# Substitutions in a nanobody directed at a DUF7344 domain protein

The target is a DUF7344 domain-containing protein from Natrialbaceae.

Target sequence: MKNEIDDLSPLADAVSGRALDEWLGLLANREMQITLAYLYDHPKTTVNELATAIAGKTAAEEGRIAAESDYDDAYIYLYHSILPRLDDHELLEFDAEEQTVRDVDVPPAIYTVLGIGE

Starting nanobody, numbered sequentially along the chain: QVQLQESGGGLVQPGGSLRLSCAASGFTIGDKFMYWVRQAPEKGLEWVSTITAKRGKTYYKDSVKGRFTVSRDNAKNTLYLQMNSLKPEDAAQYYCATPKDSGGFDLYRGQGTQVTVSS

Folding the sequences together gives this model.
């Protein structure tokens, strides 16, 4: 953790001081990290594909195969919380009617803090 | 301290309408994500709608889309849920809620208000 704390300067430079606490809290969420990483590799995707990615990664971390309930839970959480919050911070574009998600012009500091793009 | 108090529930016939209110104290309602959730007897909490903090975008469960409208009045520090074309399956205890922190499922919520739909 020491190097990541020491490397928060790019994010602090990119946002106002008050906003920094909000962004750090947002980016500490595991499902949001998975979502942003997935979008980096898949600039246009769907809620269903993201839910599959989250359910699969969660189950693998617990040493099991994802069940339908893992997918259903991930889908609900994405639709009602994760995607609206990332959209609200302009870290992605979420179209709830089409259930599609697209990347946006995210400040590179976000990817640096998350270790994405290597 | 965060406090939320729901009101406006009641008994209504199928096809009827209700408007729920959620008075907030301890925070500015326009600064936080706000949810409406509901719970039918012997069931878990079900997400009904979301209104976002910065952009004020609204999101709805598919089964209520087009029938329910979430809104807020920042001057009154109050969240609303306008429920039209109510169906028996909408009967539940309704809660407004807001996240305790930026990352978890933990929610502040009030004591709820009962919506009953019967013919």
């Amino acid at each position: 953790m020491k190097n990541e704390i020491d490397d928060l300067s790019p994010l602090a430079d990119a946002v106002s001081g008050r906003a920094l606490d909000e962004w750090l809290g947002l980016l500490a969420n595991r499902e949001m990290q998975i979502t942003l990483a997935y979008l980096y590799d898949h600039p246009k995707t769907t809620v269903n594909e993201l839910a599959t990615a989250i359910a699969g990664k969660t189950a693998a971390e617990e040493g099991r195969i994802a069940a339908e309930s893992d997918y259903d839970d991930a889908y609900i959480y994405l639709y009602h919380s994760i995607l609206p919050r990332l959209d609200d911070h302009e870290l992605l574009e979420f179209d709830a009617e089409e259930q599609t998600v697209r990347d946006v012009d995210v400040p590179p500091a976000i990817y640096t803090v998350l270790g994405i793009g290597e | 301290q965060v406090q939320l108090q729901e009101s406006g529930g009641g008994l209504v016939q199928p096809g009827g309408s209700l408007r729920l209110s959620c008075a907030a104290s301890g925070f500015t309602i326009g600064d936080k994500f706000m949810y409406w959730v509901r719970q039918a007897p012997e069931k878990g909490l079900e997400w009904v709608s979301t209104i976002t903090a910065k952009r004020g975008k609204t999101y709805y469960k598919d089964s209520v889309k087009g029938r329910f409208t979430v809104s807020r009045d920042n001057a009154k520090n109050t969240l609303y849920l306008q429920m039209n074309s109510l169906k028996p399956e909408d009967a539940a205890q309704y809660y407004c809620a807001t996240p305790k922190d930026s990352g978890g499922f933990d929610l502040y919520r009030g004591q709820g208000t009962q919506v009953t739909v019967s013919s």

Nothing here is measured experimentally; all structures and effects on binding are a model's predictions.

Design 1. Should the binder take Arg55 to Asn in CDR2 with Ser102 to Thr, Gly103 to Asp and Phe105 to Tyr in CDR3, predicted recognition deteriorates sharply. In the starting template, Arg55 forms a salt bridge with target Asp87, the backbones of Ser102 and Gly103 hydrogen-bond to target Arg85 and Asn29 respectively, and Phe105 rests against target Tyr77. The variant cannot be placed reliably, and no single substitution can be blamed.

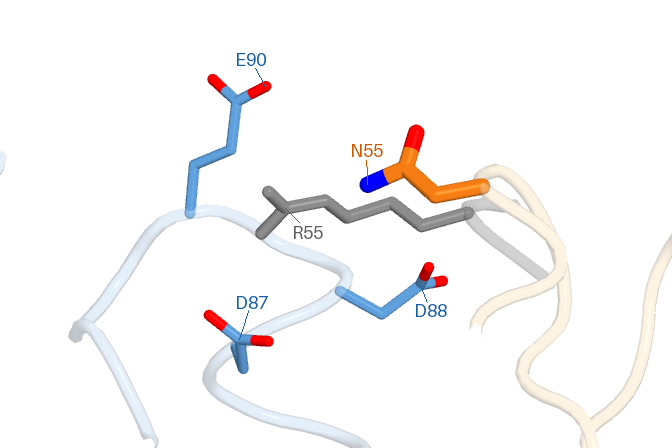
Arg55 to Asn beside target Asp87, Asp88 and Glu90, with the old side chain gray, the new one orange and target residues blue. The close-ups each come from a single predicted structure, whose polar contacts are dashed; the text counts only contacts that most of the models share.

Design 2. For Phe33 to Trp, Thr52 to Ser, Arg55 to Gly and Asp101 to Glu, the computed verdict is strongly detrimental. The template's Phe33, in CDR1, covers target Pro84, Arg85 and Asp88, while its Thr52, in CDR2, hydrogen-bonds to that same aspartate. No dependable complex emerges; removing the Arg55 charge is one plausible contributor.

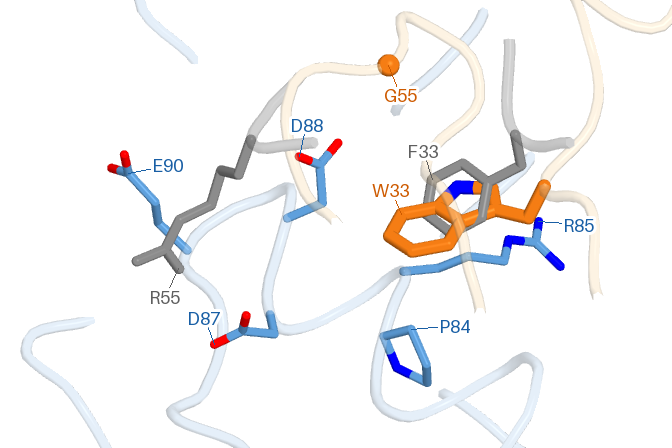
Phe33 to Trp and Arg55 to Gly near target Pro84, Arg85, Asp87 and Asp88.

Design 3. Introduced into the template, Lys57 to His produces a large loss in predicted binding. This CDR2 lysine also pairs with target Asp87. Histidine is shorter and mostly uncharged, so it probably cannot sustain the salt bridge, although the variant's position is too uncertain to tell.

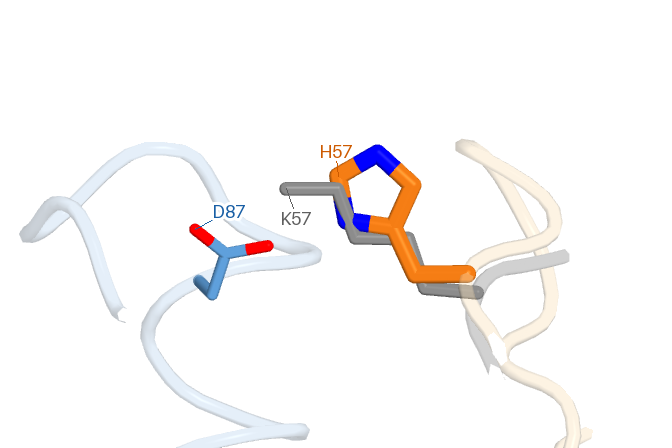
Lys57 to His beside target Asp87.

Design 4. The form carrying Lys32 to Arg, Phe33 to Met, Lys54 to Arg and Ser102 to Asp is predicted to grip the target far more tightly, and becomes the template. In CDR1, position 32 makes no lasting contact either way, and Met33 keeps the packing against target Pro84 and Arg85 but not Asp88. In CDR2, Arg54 retains the contacts with target Asp88 while giving up a salt bridge to target Glu22 and packing against target His89. In CDR3, Asp102 loses the backbone bond to target Arg85. These losses do not explain the gain, which belongs to the group as a whole.

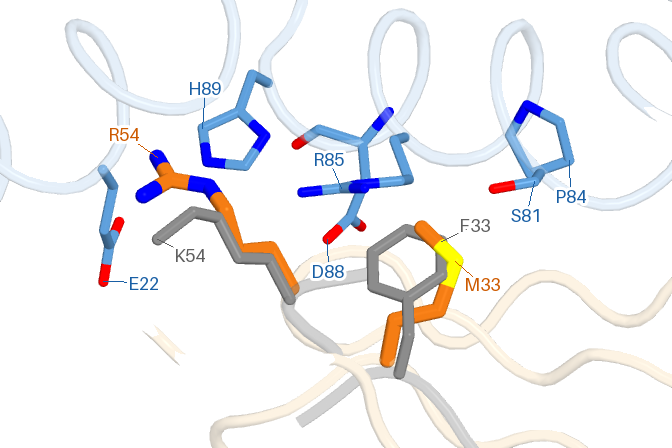
Lys54 to Arg and Phe33 to Met near target Glu22, Pro84, Arg85, Asp88 and His89.

Design 5. If Tyr59 to Val is made in CDR2, recognition is expected to fall steeply. The tyrosine ring lies against a nonpolar patch formed by target Pro84, Phe94 and Ala96. Valine is hydrophobic but probably too small to span it, and the model finds no convincing binding mode.

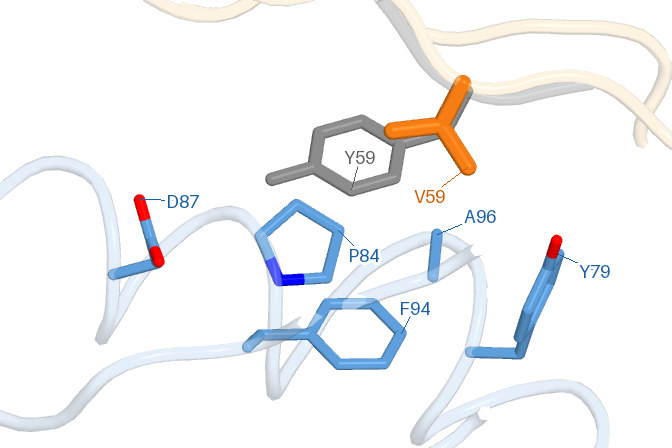
Tyr59 to Val, overlaid on the template's pose, near target Pro84, Phe94 and Ala96.

Design 6. The variant with Ala53 to Pro, Arg54 to Gly, Lys57 to Ser and Phe105 to Tyr is judged highly detrimental to modelled binding. In the template, the backbones of Ala53 and Arg54 hydrogen-bond to target Asp88, and Phe105 meets target Asn29 and Tyr77. The new contacts are unresolved, but proline and glycine could reshape CDR2, and serine lacks the charge that pairs with target Asp87.

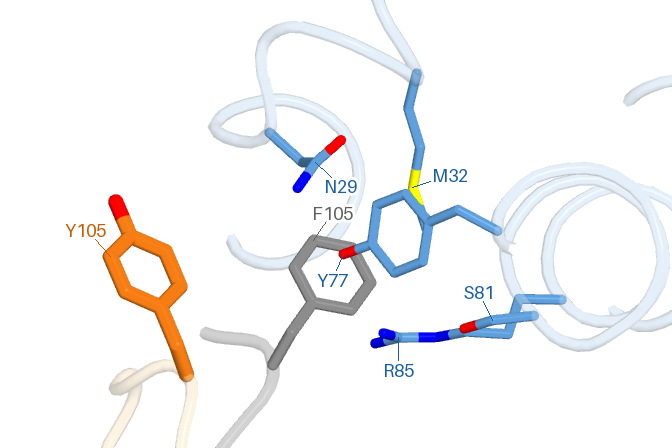
Phe105 to Tyr, overlaid on the template's pose, near target Asn29, Met32 and Tyr77.

Design 7. Placed alone in the template, Arg55 to Ser produces a large drop in computed binding. Arginine lies along target Asp87 and Asp88, engaging both the carboxylate and the backbone of the former. Serine offers only a hydrogen bond to target Asp88, suggesting that this acidic patch needs the reach and charge of the longer side chain.

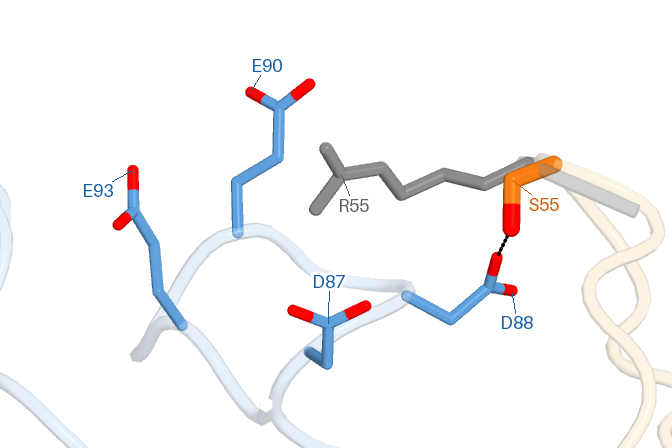
Arg55 to Ser near target Asp87, Asp88, Glu90 and Glu93.

Design 8. With Thr50 to Ser, Arg55 to Asn, Lys57 to Ile and Tyr59 to Ile, all in CDR2, the binder's predicted grip is much weaker. Serine might preserve the Thr50 hydrogen bond to the backbone of target His80, but no trustworthy structure is available to check. Removing both charged partners of target Asp87, along with the aromatic ring, likely matters more.

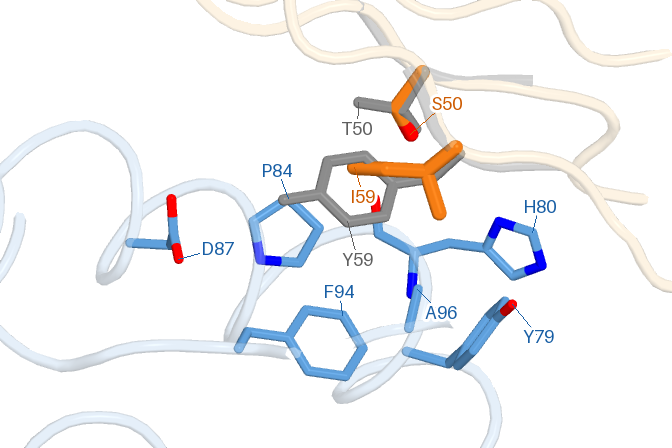
Tyr59 to Ile and Thr50 to Ser, overlaid on the template's pose, near target His80, Pro84 and Phe94.

Design 9. Should Gly56 to Pro be made in CDR2, modelled recognition worsens greatly. Glycine only grazes target Asp88, and proline makes no persistent contact. Nearby, however, binder Thr52 loses its hydrogen bond to target Asp88, and binder Arg55 loses its salt bridge and hydrogen bond to target Asp87. Proline's restricted backbone probably distorts the turn that positions these neighbours.

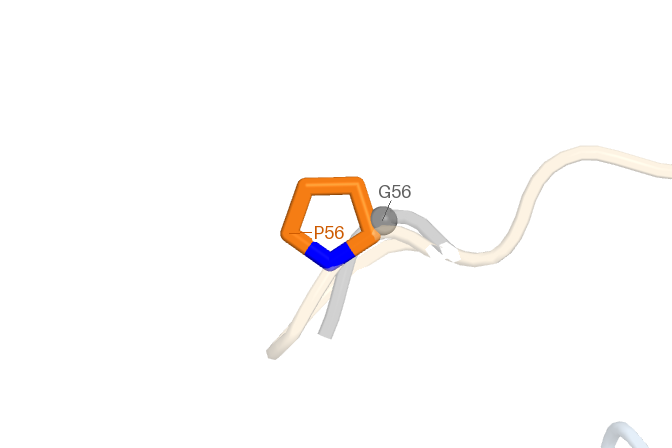
Gly56 to Pro, with no target residue near enough to draw.

Design 10. The computed verdict on Asp101 to Glu is that it is inconsequential, and the template stays. Neither side chain at this CDR3 position engages the target steadily, consistent with an extra methylene making little difference.

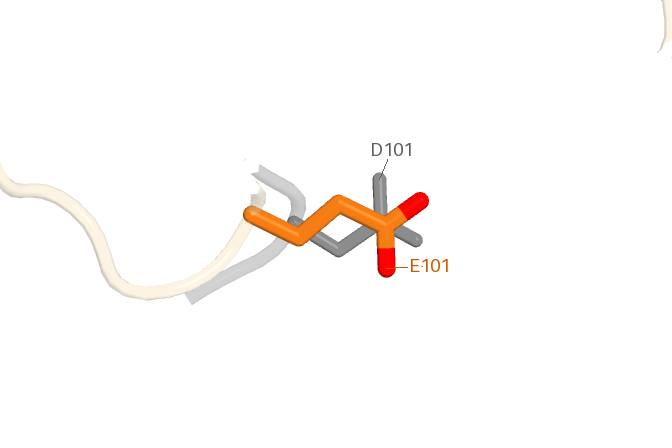
Asp101 to Glu, with no target residue within drawing range.

Design 11. Introduced into the template, Thr52 to Trp causes a severe loss of predicted binding. Threonine fits against target Pro84 and Asp88 and hydrogen-bonds to the latter. The bulky indole probably overfills this space, and the variant has no well-defined placement.

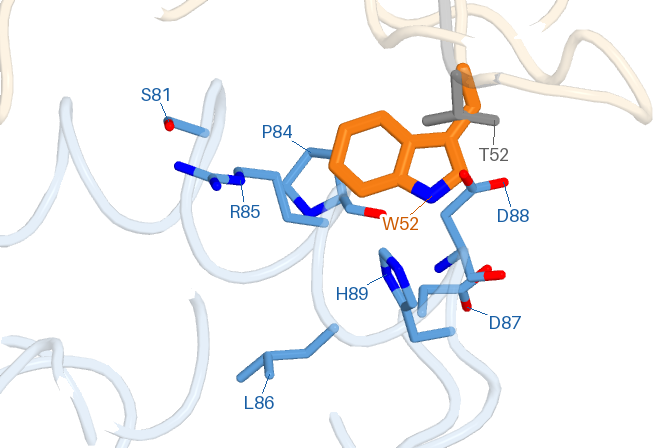
Thr52 to Trp, overlaid on the template's pose, near target Pro84, Arg85, Asp87 and Asp88.

Design 12. The Lys57 to Leu form is expected to hold the target far less tightly. Leucine can offer target Asp87 neither a salt bridge nor a hydrogen bond. That is a likely cause, though the model does not settle on a bound arrangement.

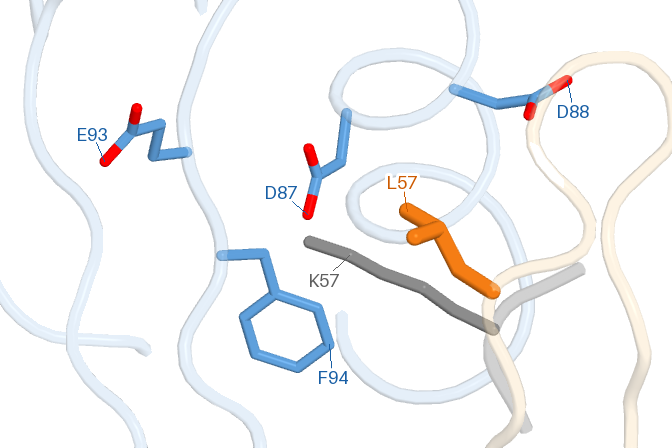
Lys57 to Leu near target Asp87, Asp88, Glu93 and Phe94.

Design 13. If Pro99 to Glu is made in CDR3, predicted recognition improves, and this design becomes the template. Proline has no stable contact, whereas glutamate forms a salt bridge with target Arg85. The backbone of binder Gly103 also gains hydrogen bonds to that arginine and to the backbone of target Leu26. Charge pairing, perhaps helped by a less constrained loop, appears to seat CDR3 better.

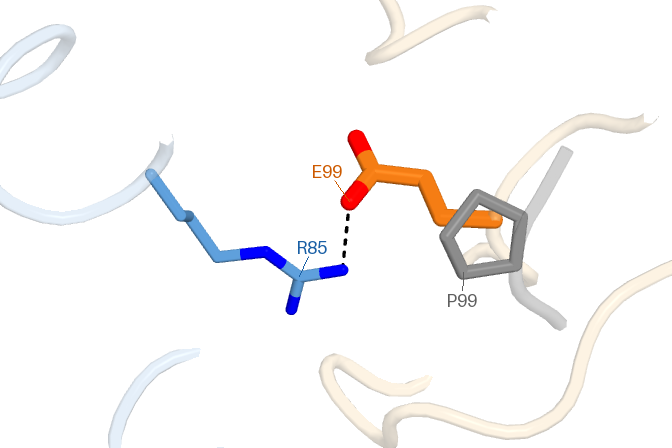
Pro99 to Glu beside target Arg85.

Design 14. The Tyr59 to Arg variant is judged very damaging to predicted binding. Arginine still reaches target Phe94 and Ala96 but exchanges target Pro84 for Tyr79, and binder Gly103 loses its bond to target Leu26. A flexible, charged chain seems a poor replacement for a ring on this nonpolar surface.

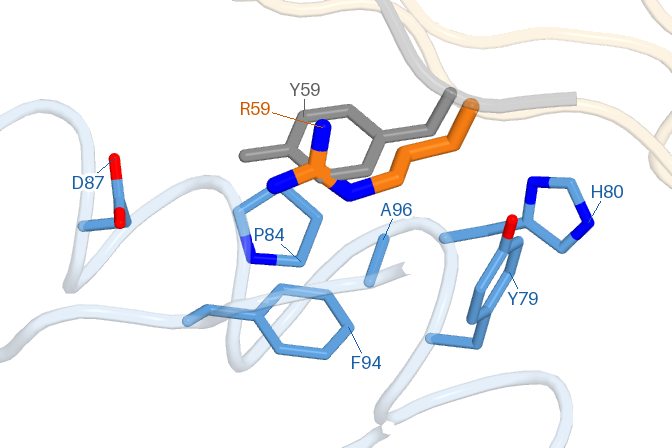
Tyr59 to Arg near target Tyr79, Pro84, Phe94 and Ala96.

Design 15. Added to the template together, Ala53 to Arg, Arg54 to Asn, Lys57 to Ala and Gly103 to Ser produce a large loss in modelled binding. Arg53 trades a backbone bond to target Asp88 for a salt bridge with target Glu22. Asn54 adds a hydrogen bond to target Asp88 and removes a positive charge near target Arg18. Against this, Ala57 releases target Asp87, Ser103 loses the bonds to target Leu26 and Arg85, and binder Phe105 leaves target Met32 and Arg85. The losses apparently outweigh the gains.

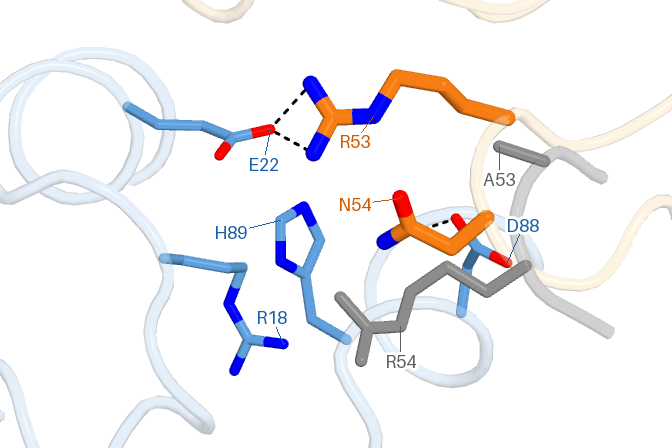
Arg54 to Asn and Ala53 to Arg near target Arg18, Glu22, Asp88 and His89.

Design 16. The binder bearing Met33 to Asn, Tyr35 to Thr, Thr52 to Arg and Gly103 to His has a far looser computed grip. It shifts on the target: Arg52 forms salt bridges with target Asp87 and Asp88, and Asn33 and Thr35 in CDR1 hydrogen-bond to target His80. Binder Trp47 and Thr50 lose their contacts with that histidine, and binder His103 keeps neither of the glycine's backbone bonds. New polar contacts seem not to compensate for the disturbed fit.

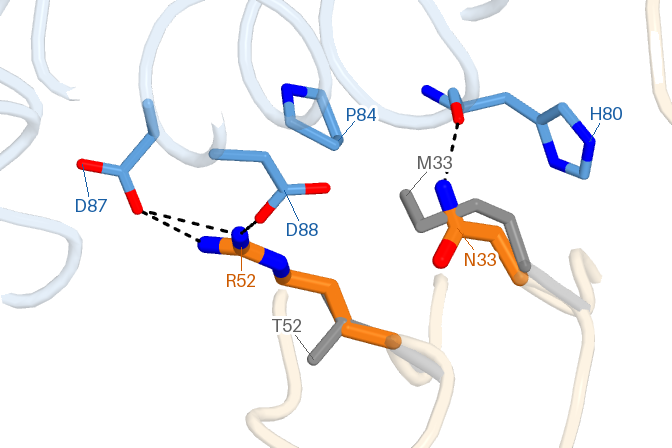
Thr52 to Arg and Met33 to Asn, with the template overlaid on the new pose, near target His80, Pro84, Asp87 and Asp88.

Design 17. Should Lys57 to His be made in the current template, predicted recognition continues essentially unaltered, and lysine is retained. Histidine replaces the salt bridge to target Asp87 with a hydrogen bond. The same substitution is very costly in design 3, so the intervening changes may let the interface tolerate a neutral polar partner here.

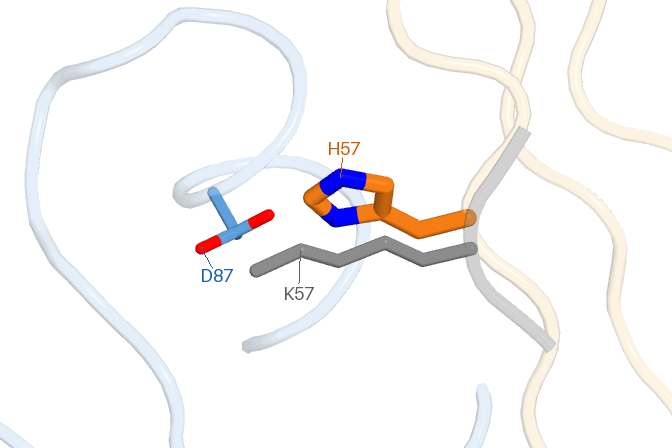
Lys57 to His next to target Asp87.

The best design overall is design 13, which carries Lys32 to Arg, Phe33 to Met, Lys54 to Arg, Pro99 to Glu and Ser102 to Asp. It is predicted to bind far better than the starting nanobody, with a confidently modelled interface.

Final sequence: QVQLQESGGGLVQPGGSLRLSCAASGFTIGDRMMYWVRQAPEKGLEWVSTITARRGKTYYKDSVKGRFTVSRDNAKNTLYLQMNSLKPEDAAQYYCATEKDDGGFDLYRGQGTQVTVSS

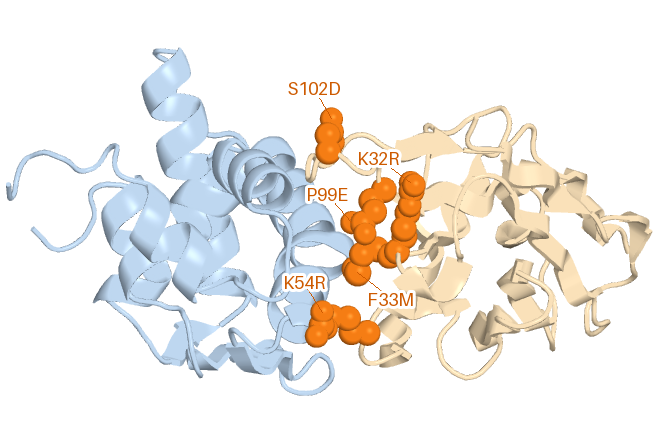
The final complex, with the target pale blue, the binder pale orange and side chains that differ from the start as orange spheres.

The predictions favor a binder whose CDR2 engages the target's helical Asp87 and Asp88. This calls for a long, positive Arg55, a compact, hydrogen-bonding Thr52 and a polar partner at 57, where lysine is safest and histidine suffices only in the later template. Binder position 59 favors an aromatic ring over target Pro84, Phe94 and Ala96. Binder Met33 adds packing against target Pro84 and Arg85, while framework Trp47 and CDR2 Thr50 hold target His80.

In CDR3, the predictions favor an acidic Glu99 facing target Arg85. The binder's Gly103 supplies backbone bonds and its Phe105 packs broadly, including against target Leu26, Met32, Tyr77 and Ile82, although neither position is tested alone. The changes to avoid in the binder are bulk at 52, a short side chain at 55, proline at 56, a nonpolar residue at 57, and a small aliphatic or positively charged residue at 59.